Scientist: This site puts greasy leucines and an exposed tyrosine beside charged lysines and arginines. How does a small helical protein suit both kinds of surface? The target is a transglutaminase-like domain-containing protein from Gammaproteobacteria.

Target sequence: MDADEVRLLTQPTEYFDYDTESVSELAKQLRALSPQQTAVNIYYHVRDSYPYNPYGVVLGPQSLRASHCLEKGEGYCLPKAALMIALCRANGIPARLGLADVKNHLSSEKLIRLLRTEVFTMHGYASIFVEGRWLKATPTFNQSLCDKYKIKPLEFDGTKDAIFQEFTEDGSKHMQYLTDFGCYNDVPVDFIFQNFHKHYPHLMQGFGVTTGLDSGPMEQESCAR

Starting binder, 81 residues: MSASERVLRELMARAGKSPGQAEMFAALLIYQVSEEDDEFDAELDSVPEDDQLELALEAFAGLSEEQQEKIVRNLAEVFLQ

Predicted structure:
């Protein structure tokens, strides 16, 4: 990866806002001797210190800032991925937001009642560059939530992808990947909320349509291999 | 009536100004109470949809002060804008 691309993917952005003092201080606290161990520290901190709460989908575009997730103390897949990306970038680890629509066959009945669908539109994950290759990391579901629902938590050692597999070991469906939207250098907020309005209209009754739509796919062409 | 129950009542009245916001309020309250009260969660499927909000309000009143404050804070963030 050339120096210009490293600079682009380690800079703060509007939503990966590690130029906010609280985010930059946390990034320093999580720093280890190697980028790999730093990424692992960040992964487990974000996964387990910010409990998963799908309620956050109703909080509007500002809730997608990394600093907002840190201040709120909880989040769903998108704010938690944004926080991990911001913390990685602040430590010089290139990072981008990956987006996909997924169907989670192990969703709780509570979550299905809230969303009125098994479809998780705009599922977000971190795509980070460690030891010369891109890894996917999904810090969404905290350990205590996984224990409560008897779900195996995703582990991340900084050498392999941490993503939900399509099938469990017994062959039953786990996660169905419906649409891959690629990776983004900042959060494509208008694209995300258009999809939230499409899939969860009953939860979007307080949100206006944002003007100045970003077409969103500008940098979607390569999540890392 | 606790202070949190008074605030919840005010939020509910505010959401009730439109059918869409009333539906959103009910969905959010039911979800949050079901996260705090496993007995309520287990009973939901056996309760007609028209009665679920009333059951959620009853279950909310039985939650701890800390649980009530958490739920009200989250709802206020949405409905006090």
């Amino acid at each position: 990866m050339d120096a210009d691309e490293v600079r682009l993917l380690t800079q703060p952005t509007e939503y990966f806002d590690y130029d906010t003092e609280s985010v930059s201080e946390l990034a320093k606290q999580l720093r280890a001797l190697s980028p790999q161990q730093t990424a692992v520290n960040i992964y487990y901190h974000v996964r387990d210190s910010y409990p998963y709460n799908p309620y956050g989908v109703v909080l509007g575009p500002q809730s997608l800032r990394a600093s907002h997730c840190l201040e709120k103390g909880e989040g769903y897949c998108l704010p938690k991925a944004a926080l991990m990306i911001a913390l990685c970038r602040a430590n010089g680890i290139p990072a981008r937001l990956g987006l996909a629509d997924v169907k989670n066959h192990l969703s709780s009945e509570k979550l299905i009642r809230l969303l009125r669908t098994e479809v998780f539109t705009m599922h977000g994950y971190a795509s980070i560059f460690v030891e010369g290759r891109w890894l996917k990391a999904t810090p969404t579901f905290n350990q205590s939530l996984c224990d409560k629902y008897k779900i195996k938590p995703l582990e991340f050692d900084g050498t392999k992808d941490a993503i939900f597999q399509e099938f469990t070991e017994d062959g039953s469906k786990h996660m169905q990947y419906l649409t891959d939207f690629g990776c983004y250098n900042d959060v494509p907020v208008d694209f995300i909320f258009q999809n939230f309005h499409k899939h969860y209209p009953h939860l979007m009754q307080g949100f206006g349509v944002t003007t100045g739509l970003d077409s969103g796919p500008m940098e979607q062409e390569s999540c890392a291999r | 009536m606790s202070a949190s129950e008074r605030v919840l009542r005010e939020l509910m009245a505010r959401a009730g100004k439109s059918p869409g916001q009333a539906e959103m309020f009910a969905a959010l309250l039911i979800y949050q109470v079901s996260e705090e009260d496993d007995e309520f969660d287990a009973e939901l499927d056996s309760v007609p949809e028209d009665d679920q909000l009333e059951l959620a309000l009853e279950a909310f009143a039985g939650l701890s002060e800390e649980q009530q404050e958490k739920i009200v804070r989250n709802l206020a963030e949405v409905f006090l804008q």

Colleague: The binder's second helix lies along the nonpolar surface, its third faces target Lys110 and Arg113, and its fifth sits by target Tyr55 and Lys72. All structures and all gains or losses in binding are computed, not measured. Each candidate makes replacements in the binder and is compared with the parent sequence, the best design so far.

Scientist: Briefly, what does Met24→Gln + Ala27→Ile + Asn74→Tyr do to binding?

Colleague: It greatly impairs predicted binding, leaving no reliable pose. In the parent, Met24 rests against target Leu203 and Gln205, Ala27 grazes Leu114 and Arg116, and Asn74 hydrogen-bonds to Tyr55 and Lys72. The larger side chains may crowd the interface, but the effects cannot be separated.

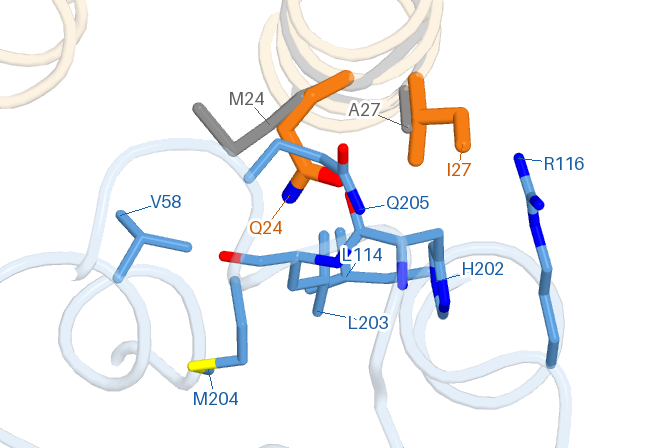
Met24→Gln and Ala27→Ile overlaid on the parent pose near target Leu114 and Leu203, with old side chains gray, new ones orange and target residues blue. In every panel, a dashed line is a polar contact in that particular model; a bond that most other predictions lack is treated as absent in the text.

Scientist: If the binder carried Leu28→Ala + Tyr31→Thr + Leu44→Glu, would binding get stronger?

Colleague: No, it is predicted to weaken sharply, with no dependable placement. Leu28 covers target Tyr55 and Val58, Tyr31 lies against Pro54, Lys110 and Leu114, and Leu44 meets Arg113. Shrinking the first two probably strips away nonpolar surface that binding would bury.

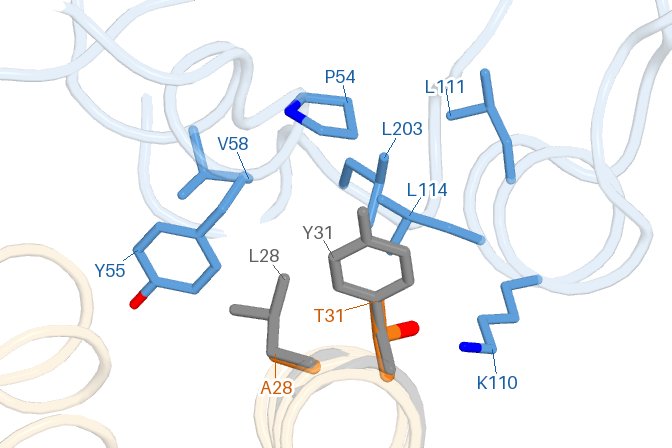
Leu28→Ala and Tyr31→Thr overlaid on the parent pose by target Pro54, Tyr55 and Val58.

Scientist: Characterise the outcome of Ala27→Val + Glu35→Tyr.

Colleague: Impaired binding, as modelled. Val27 gains contact with target Leu114, but Tyr35 only brushes the target, giving up the glutamate's salt bridge to Lys110 and hydrogen bond to Tyr149. Binder Glu23 also stops nestling against target Arg116. The added packing apparently cannot repay those losses.

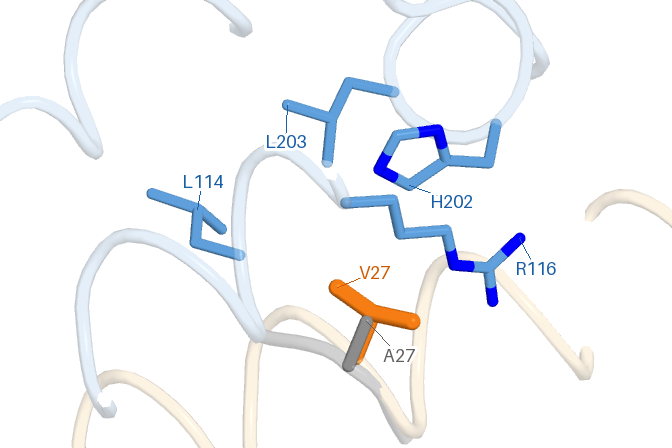
Ala27→Val beside target Leu114 and Arg116.

Scientist: Is Glu23→Trp + Asp41→Trp + Asn74→Lys a stronger or weaker binder than the parent?

Colleague: Far weaker by prediction, and its position is uncertain. Glu23 pairs with target Arg116, and Asp41 with Lys110 and Arg113. Tryptophan cannot form those salt bridges, and Lys74 could bring a positive charge near target Lys72.

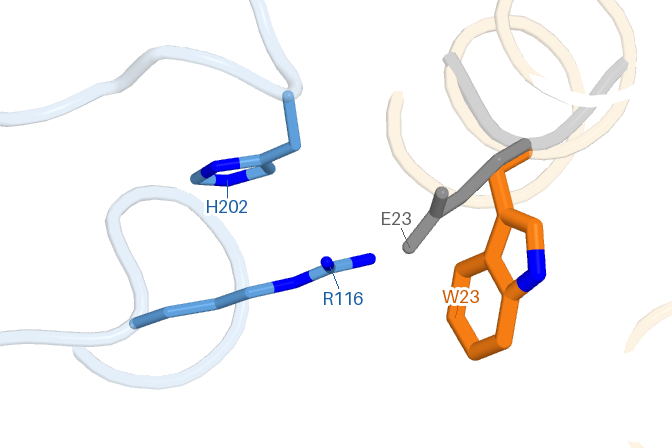
Glu23→Trp overlaid on the parent pose near target Arg116 and His202.

Scientist: Does Met24→Gln + Asp38→Tyr + Asn74→Thr damage the interface?

Colleague: Yes, predicted binding suffers severely, and no trustworthy pose emerges. Asp38 only skims target Lys110, so it has little contact to lose. Likelier causes are a polar amide beside target Leu203 and a threonine too short to reproduce Asn74's hydrogen bonds.

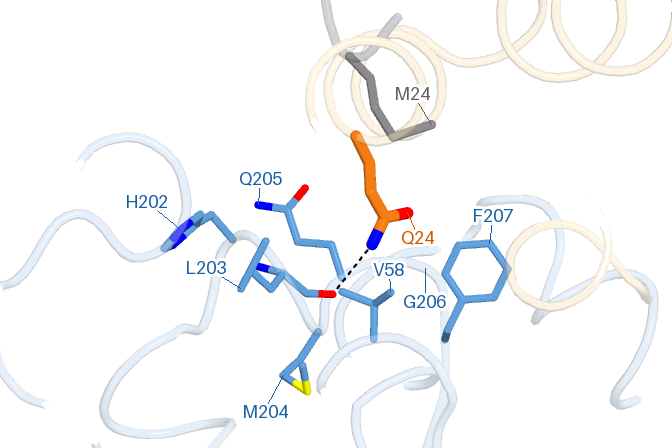
Met24→Gln near target Leu203 and Gln205.

Scientist: Does Leu28→Glu + Asp38→Asn + Leu44→Asn hold the target more tightly?

Colleague: Seemingly not; its predicted grip loosens drastically, with no settled pose. Glu28 would put a charge where leucine meets target Tyr55 and Val58, and burying an unpaired charge is costly. Asn44 also offers less hydrocarbon to target Arg113.

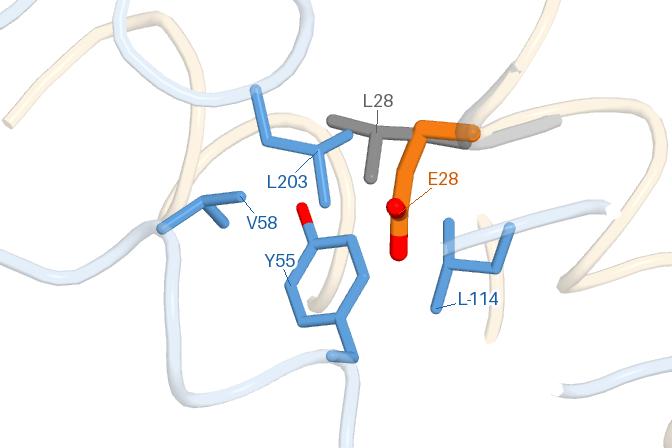
Leu28→Glu overlaid on the parent pose by target Tyr55 and Val58.

Scientist: What about Glu23→Arg + Leu28→Asn?

Colleague: Expected binding falls steeply, and the binder cannot be placed reliably. Arg23 would turn an attraction to target Arg116 into repulsion, while Asn28 would make the contact with Tyr55 and Val58 polar. Either could be enough.

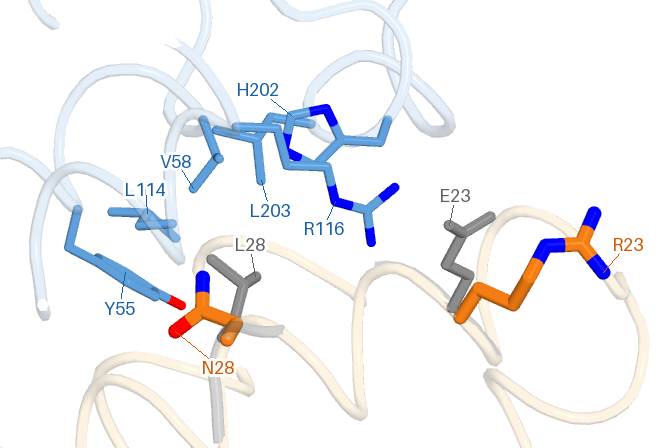
Glu23→Arg and Leu28→Asn overlaid on the parent pose near target Arg116, Tyr55 and Val58.

Scientist: Would Asp38→Leu + Asp41→Gln strengthen binding?

Colleague: No, the model has it weakening greatly, without a credible pose. Both replacements remove negative charge near target Lys110. Glutamine can hydrogen-bond but cannot keep Asp41's salt bridges to Lys110 and Arg113, which suggests that charge matters here.

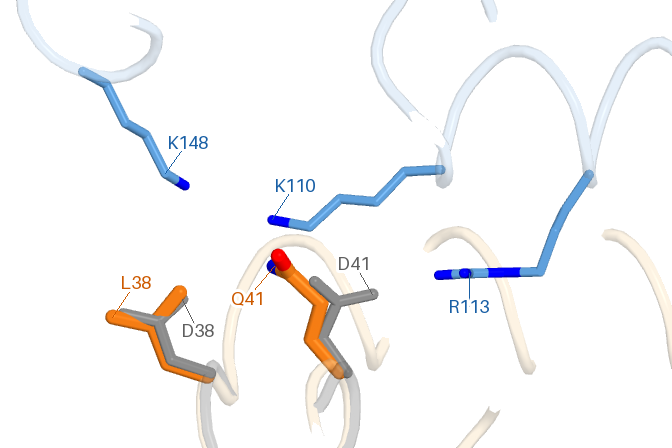
Asp38→Leu and Asp41→Gln near target Lys110, Arg113 and Lys148.

Scientist: How would you characterise Tyr31→Glu + Asp38→Tyr + Asp41→Tyr?

Colleague: Heavily impaired predicted binding, with the arrangement unresolved. The ring leaves target Pro54 and Leu114, while the acids leave the basic patch around Lys110. This probably mismatches both surfaces, putting charge against hydrocarbon and rings where charge pairs up.

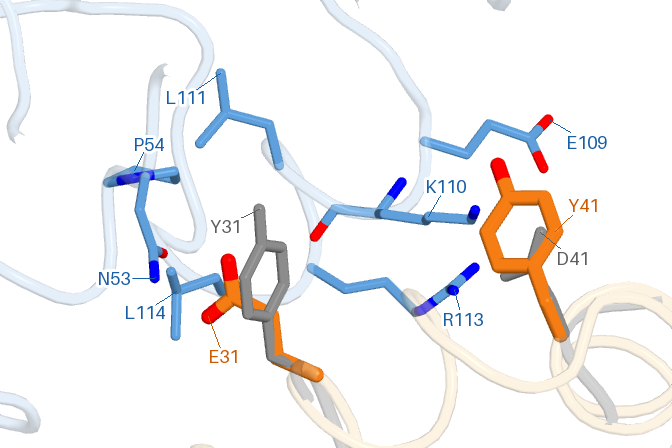
Tyr31→Glu and Asp41→Tyr overlaid on the parent pose by target Pro54, Lys110 and Arg113.

Scientist: Is Gln21→Lys + Tyr31→Asp + Leu75→Pro stronger or weaker?

Colleague: Much weaker in the prediction, again without a firm pose. Gln21 touches target Gln205, and lysine's effect there cannot be read. Asp31 lacks the ring that covers target Pro54 and Leu114. Proline may distort the fifth helix, where Leu75 has a backbone hydrogen bond with target Tyr55.

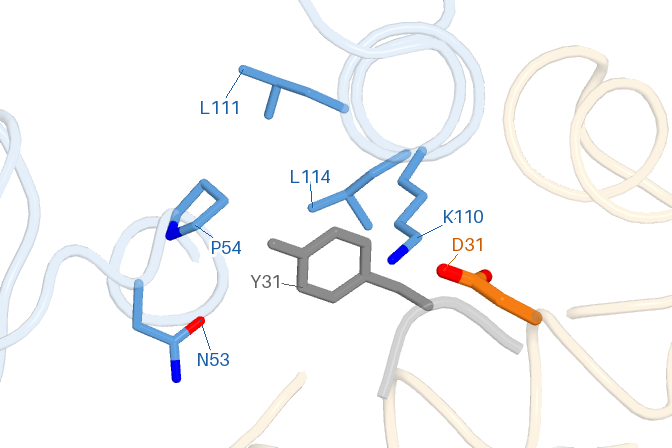
Tyr31→Asp overlaid on the parent pose near target Pro54, Lys110 and Leu114.

Scientist: Can you tell me whether Asp38→Thr + Asn74→Leu harms the interface?

Colleague: Yes, computed binding suffers. Thr38 loses the aspartate's faint contact with target Lys110. Leu74 still leans on target Tyr55, but the hydrogen bonds to Tyr55 and Lys72 disappear. Leucine is close to asparagine in shape, so the missing polar group may be the trouble.

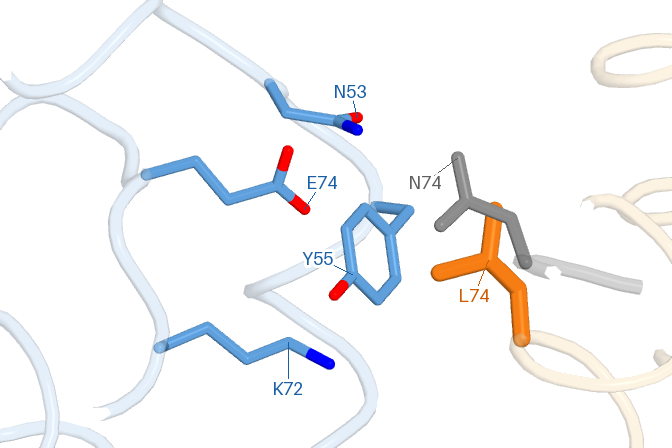
Asn74→Leu beside target Tyr55 and Lys72.

Scientist: Does Asp41→Leu + Asn74→Gln + Glu77→Gln grip more tightly?

Colleague: Apparently not; the modelled grip loosens. Leu41 touches target Lys110 but forms no salt bridges. Gln74 keeps target Tyr55 and loses Lys72, while Gln77 trades a salt bridge to Lys72 for a hydrogen bond. Binder Tyr31 also leaves target Pro54, and binder Ser34 loses its backbone hydrogen bond to Lys110. Neutral side chains seem poor substitutes here.

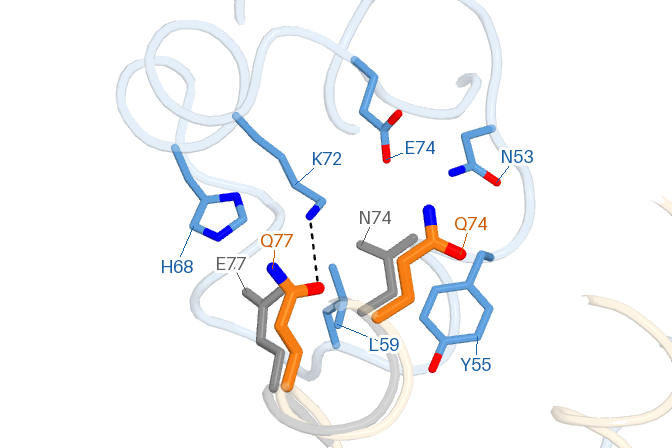
Asn74→Gln and Glu77→Gln near target Tyr55, Leu59 and Lys72.

Scientist: And the effect of Glu23→Gln + Val78→Ile?

Colleague: It impairs predicted binding. Gln23 loses the salt bridge to target Arg116 and hardly reaches it. Ile78 keeps target Val58 but exchanges Tyr55 for Leu59. Both replacements look conservative, yet each gives up a contact that may matter.

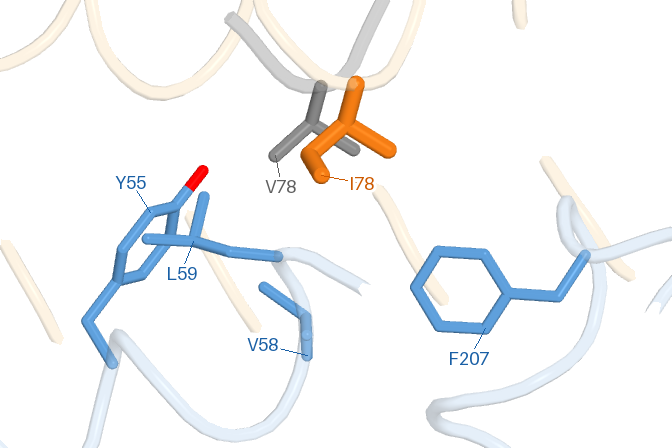
Val78→Ile among target Tyr55, Val58 and Leu59.

Scientist: With Gly20→Glu + Gln21→Tyr + Glu77→Ile, would binding get stronger?

Colleague: No, it is expected to weaken. Glu20 makes fuller contact with target Gln205, Tyr21 adds Gly206, and binder Met24 reaches target Val58. Ile77 keeps target Leu59 but loses the salt bridge to Lys72, which may outweigh the extra packing.

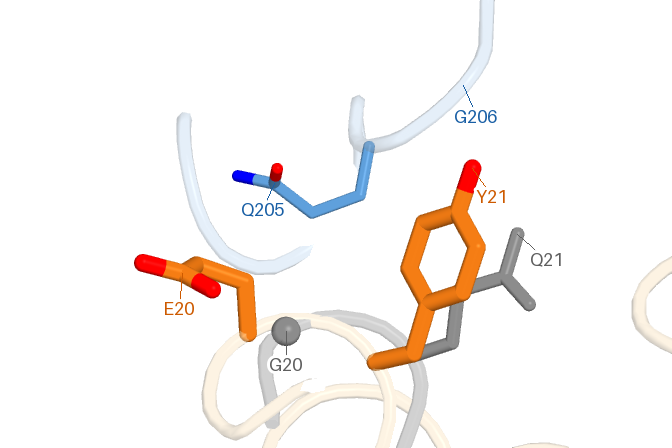
Gly20→Glu and Gln21→Tyr by target Gln205 and Gly206.

Scientist: What is the outcome of Gln32→Met + Leu44→Val?

Colleague: Improved predicted binding, so this candidate becomes the parent sequence. Met32 still meets target Tyr55, and Val44 still meets Arg113. Binder Tyr31 gains contact with target Tyr55, while binder Asn74 exchanges its packing and backbone hydrogen bond there for a side-chain hydrogen bond. Methionine may suit the aromatic face better than an amide does, but the contacts do not settle which replacement helps.

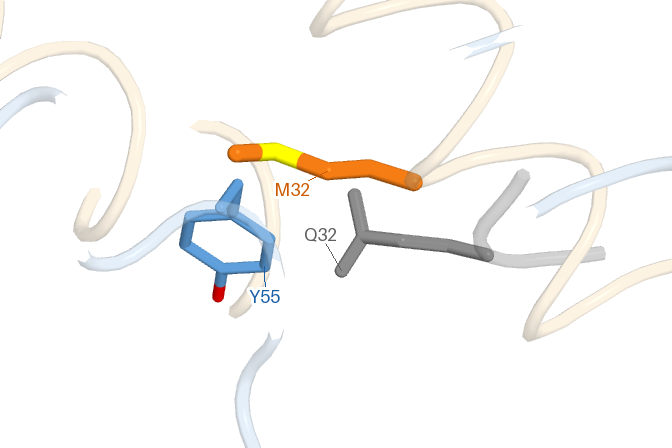
Gln32→Met beside target Tyr55.

Scientist: Is Met24→Ile + Tyr31→Glu + Gln81→His stronger or weaker than this new parent?

Colleague: Far weaker, as computed, with no convincing pose. Glu31 removes the ring from target Pro54, Tyr55, Lys110 and Leu114, the likeliest problem. Branched Ile24 may also fit poorly by target Leu203. Gln81 has no lasting target contact to lose.

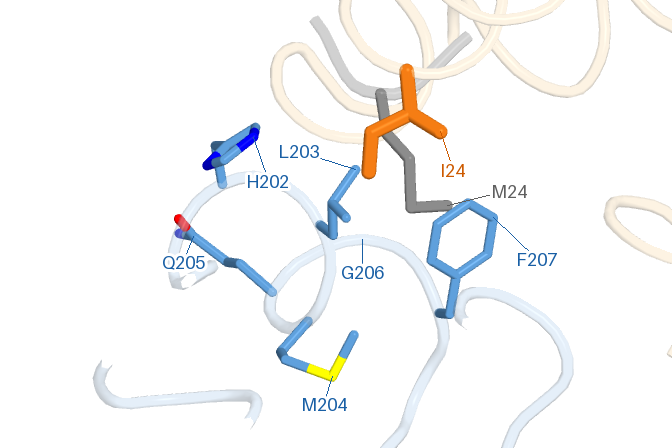
Met24→Ile near target Leu203 and Gln205.

Scientist: Does Gln21→Lys + Met24→Ala + Tyr31→Phe damage the interface?

Colleague: No, it likely benefits binding, by prediction, and becomes the parent sequence. Lys21 settles against target Gly206 and Phe207, where glutamine made only glancing contact with Gln205 and Gly206. Ala24 keeps target Leu203 but leaves Gln205. Phe31 keeps Pro54, Lys110 and Leu114 but leaves Tyr55. Binder Glu23 shifts its packing from target Arg116 to His202 and hydrogen-bonds to Gln205, while binder Asn74 regains packing against target Tyr55.

The smaller residue at 24 may let the helix seat better, and the hydroxyl at 31 appears dispensable, though neither is tested alone. Lys21 also appears in an earlier, much weaker candidate, so a group's outcome need not describe each member.

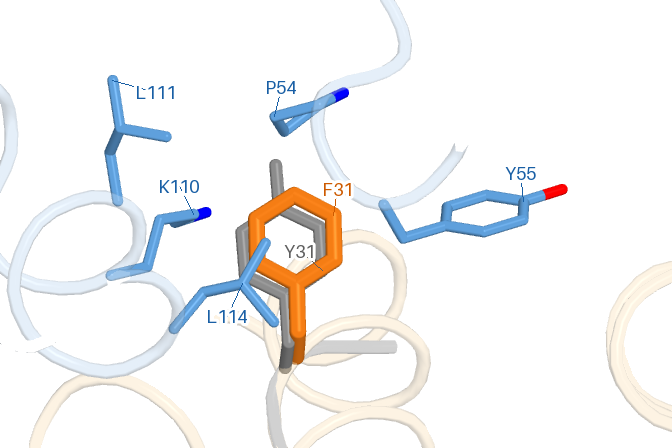
Tyr31→Phe among target Pro54, Lys110 and Leu114.

Scientist: Does Met32→Ile + Asn74→Met hold on more tightly?

Colleague: Seemingly not; the predicted grip loosens greatly. Ile32 loses steady contact with target Tyr55. Met74 touches that ring but no longer hydrogen-bonds to it or to Lys72. Binder Ala24 and Leu28 gain contact with target Phe207, while binder Lys21 leaves Gly206 and Phe207, and binder Glu23 leaves His202. Losses around Tyr55 may be shifting the whole interface.

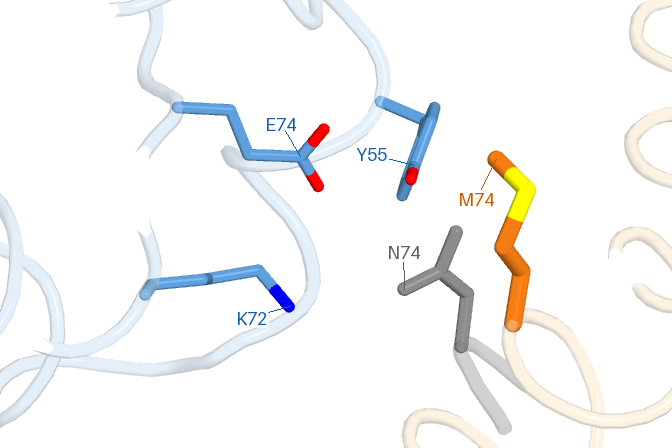
Asn74→Met near target Tyr55 and Lys72.

Scientist: Which design comes out best overall?

Colleague: The one carrying Gln21→Lys + Met24→Ala + Tyr31→Phe + Gln32→Met + Leu44→Val. Its predicted binding is far better than the starting binder's, and its interface is modelled with confidence.

Final sequence: MSASERVLRELMARAGKSPGKAEAFAALLIFMVSEEDDEFDAEVDSVPEDDQLELALEAFAGLSEEQQEKIVRNLAEVFLQ

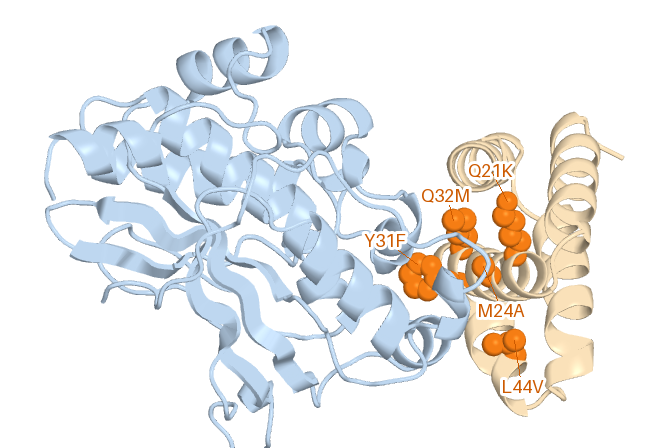
The whole final complex, with the target pale blue, the binder pale orange and side chains that differ from the start as orange spheres.

Scientist: So what does this target want from a binder?

Colleague: The predictions favor a nonpolar centre bordered by matched charges, though every candidate combines replacements, so each preference is an inference. In the centre, binder Leu28 covers target Tyr55, Val58 and Leu203, and an aromatic ring at 31 covers Pro54, Lys110 and Leu114. Flexible Met32 reaches target Tyr55, small Ala24 fits by Leu203, and Val78 meets Val58 and Phe207. At the edges, the hydrocarbon of binder Lys21 lies against target Phe207, and Val44 against Arg113.

They also favor acids facing the target's basic residues: binder Glu23 for Arg116, Glu35 for Lys110, Asp41 for Lys110 and Arg113, and Glu77 for Lys72. Position 74 seems to need asparagine's short amide to link target Tyr55 and Lys72, since every candidate that replaces it fares worse.

The changes to avoid, on these predictions, are small or polar residues at 28, nonaromatic ones at 31, isoleucine at 32, proline in the fifth helix, and trading a salt bridge for extra packing.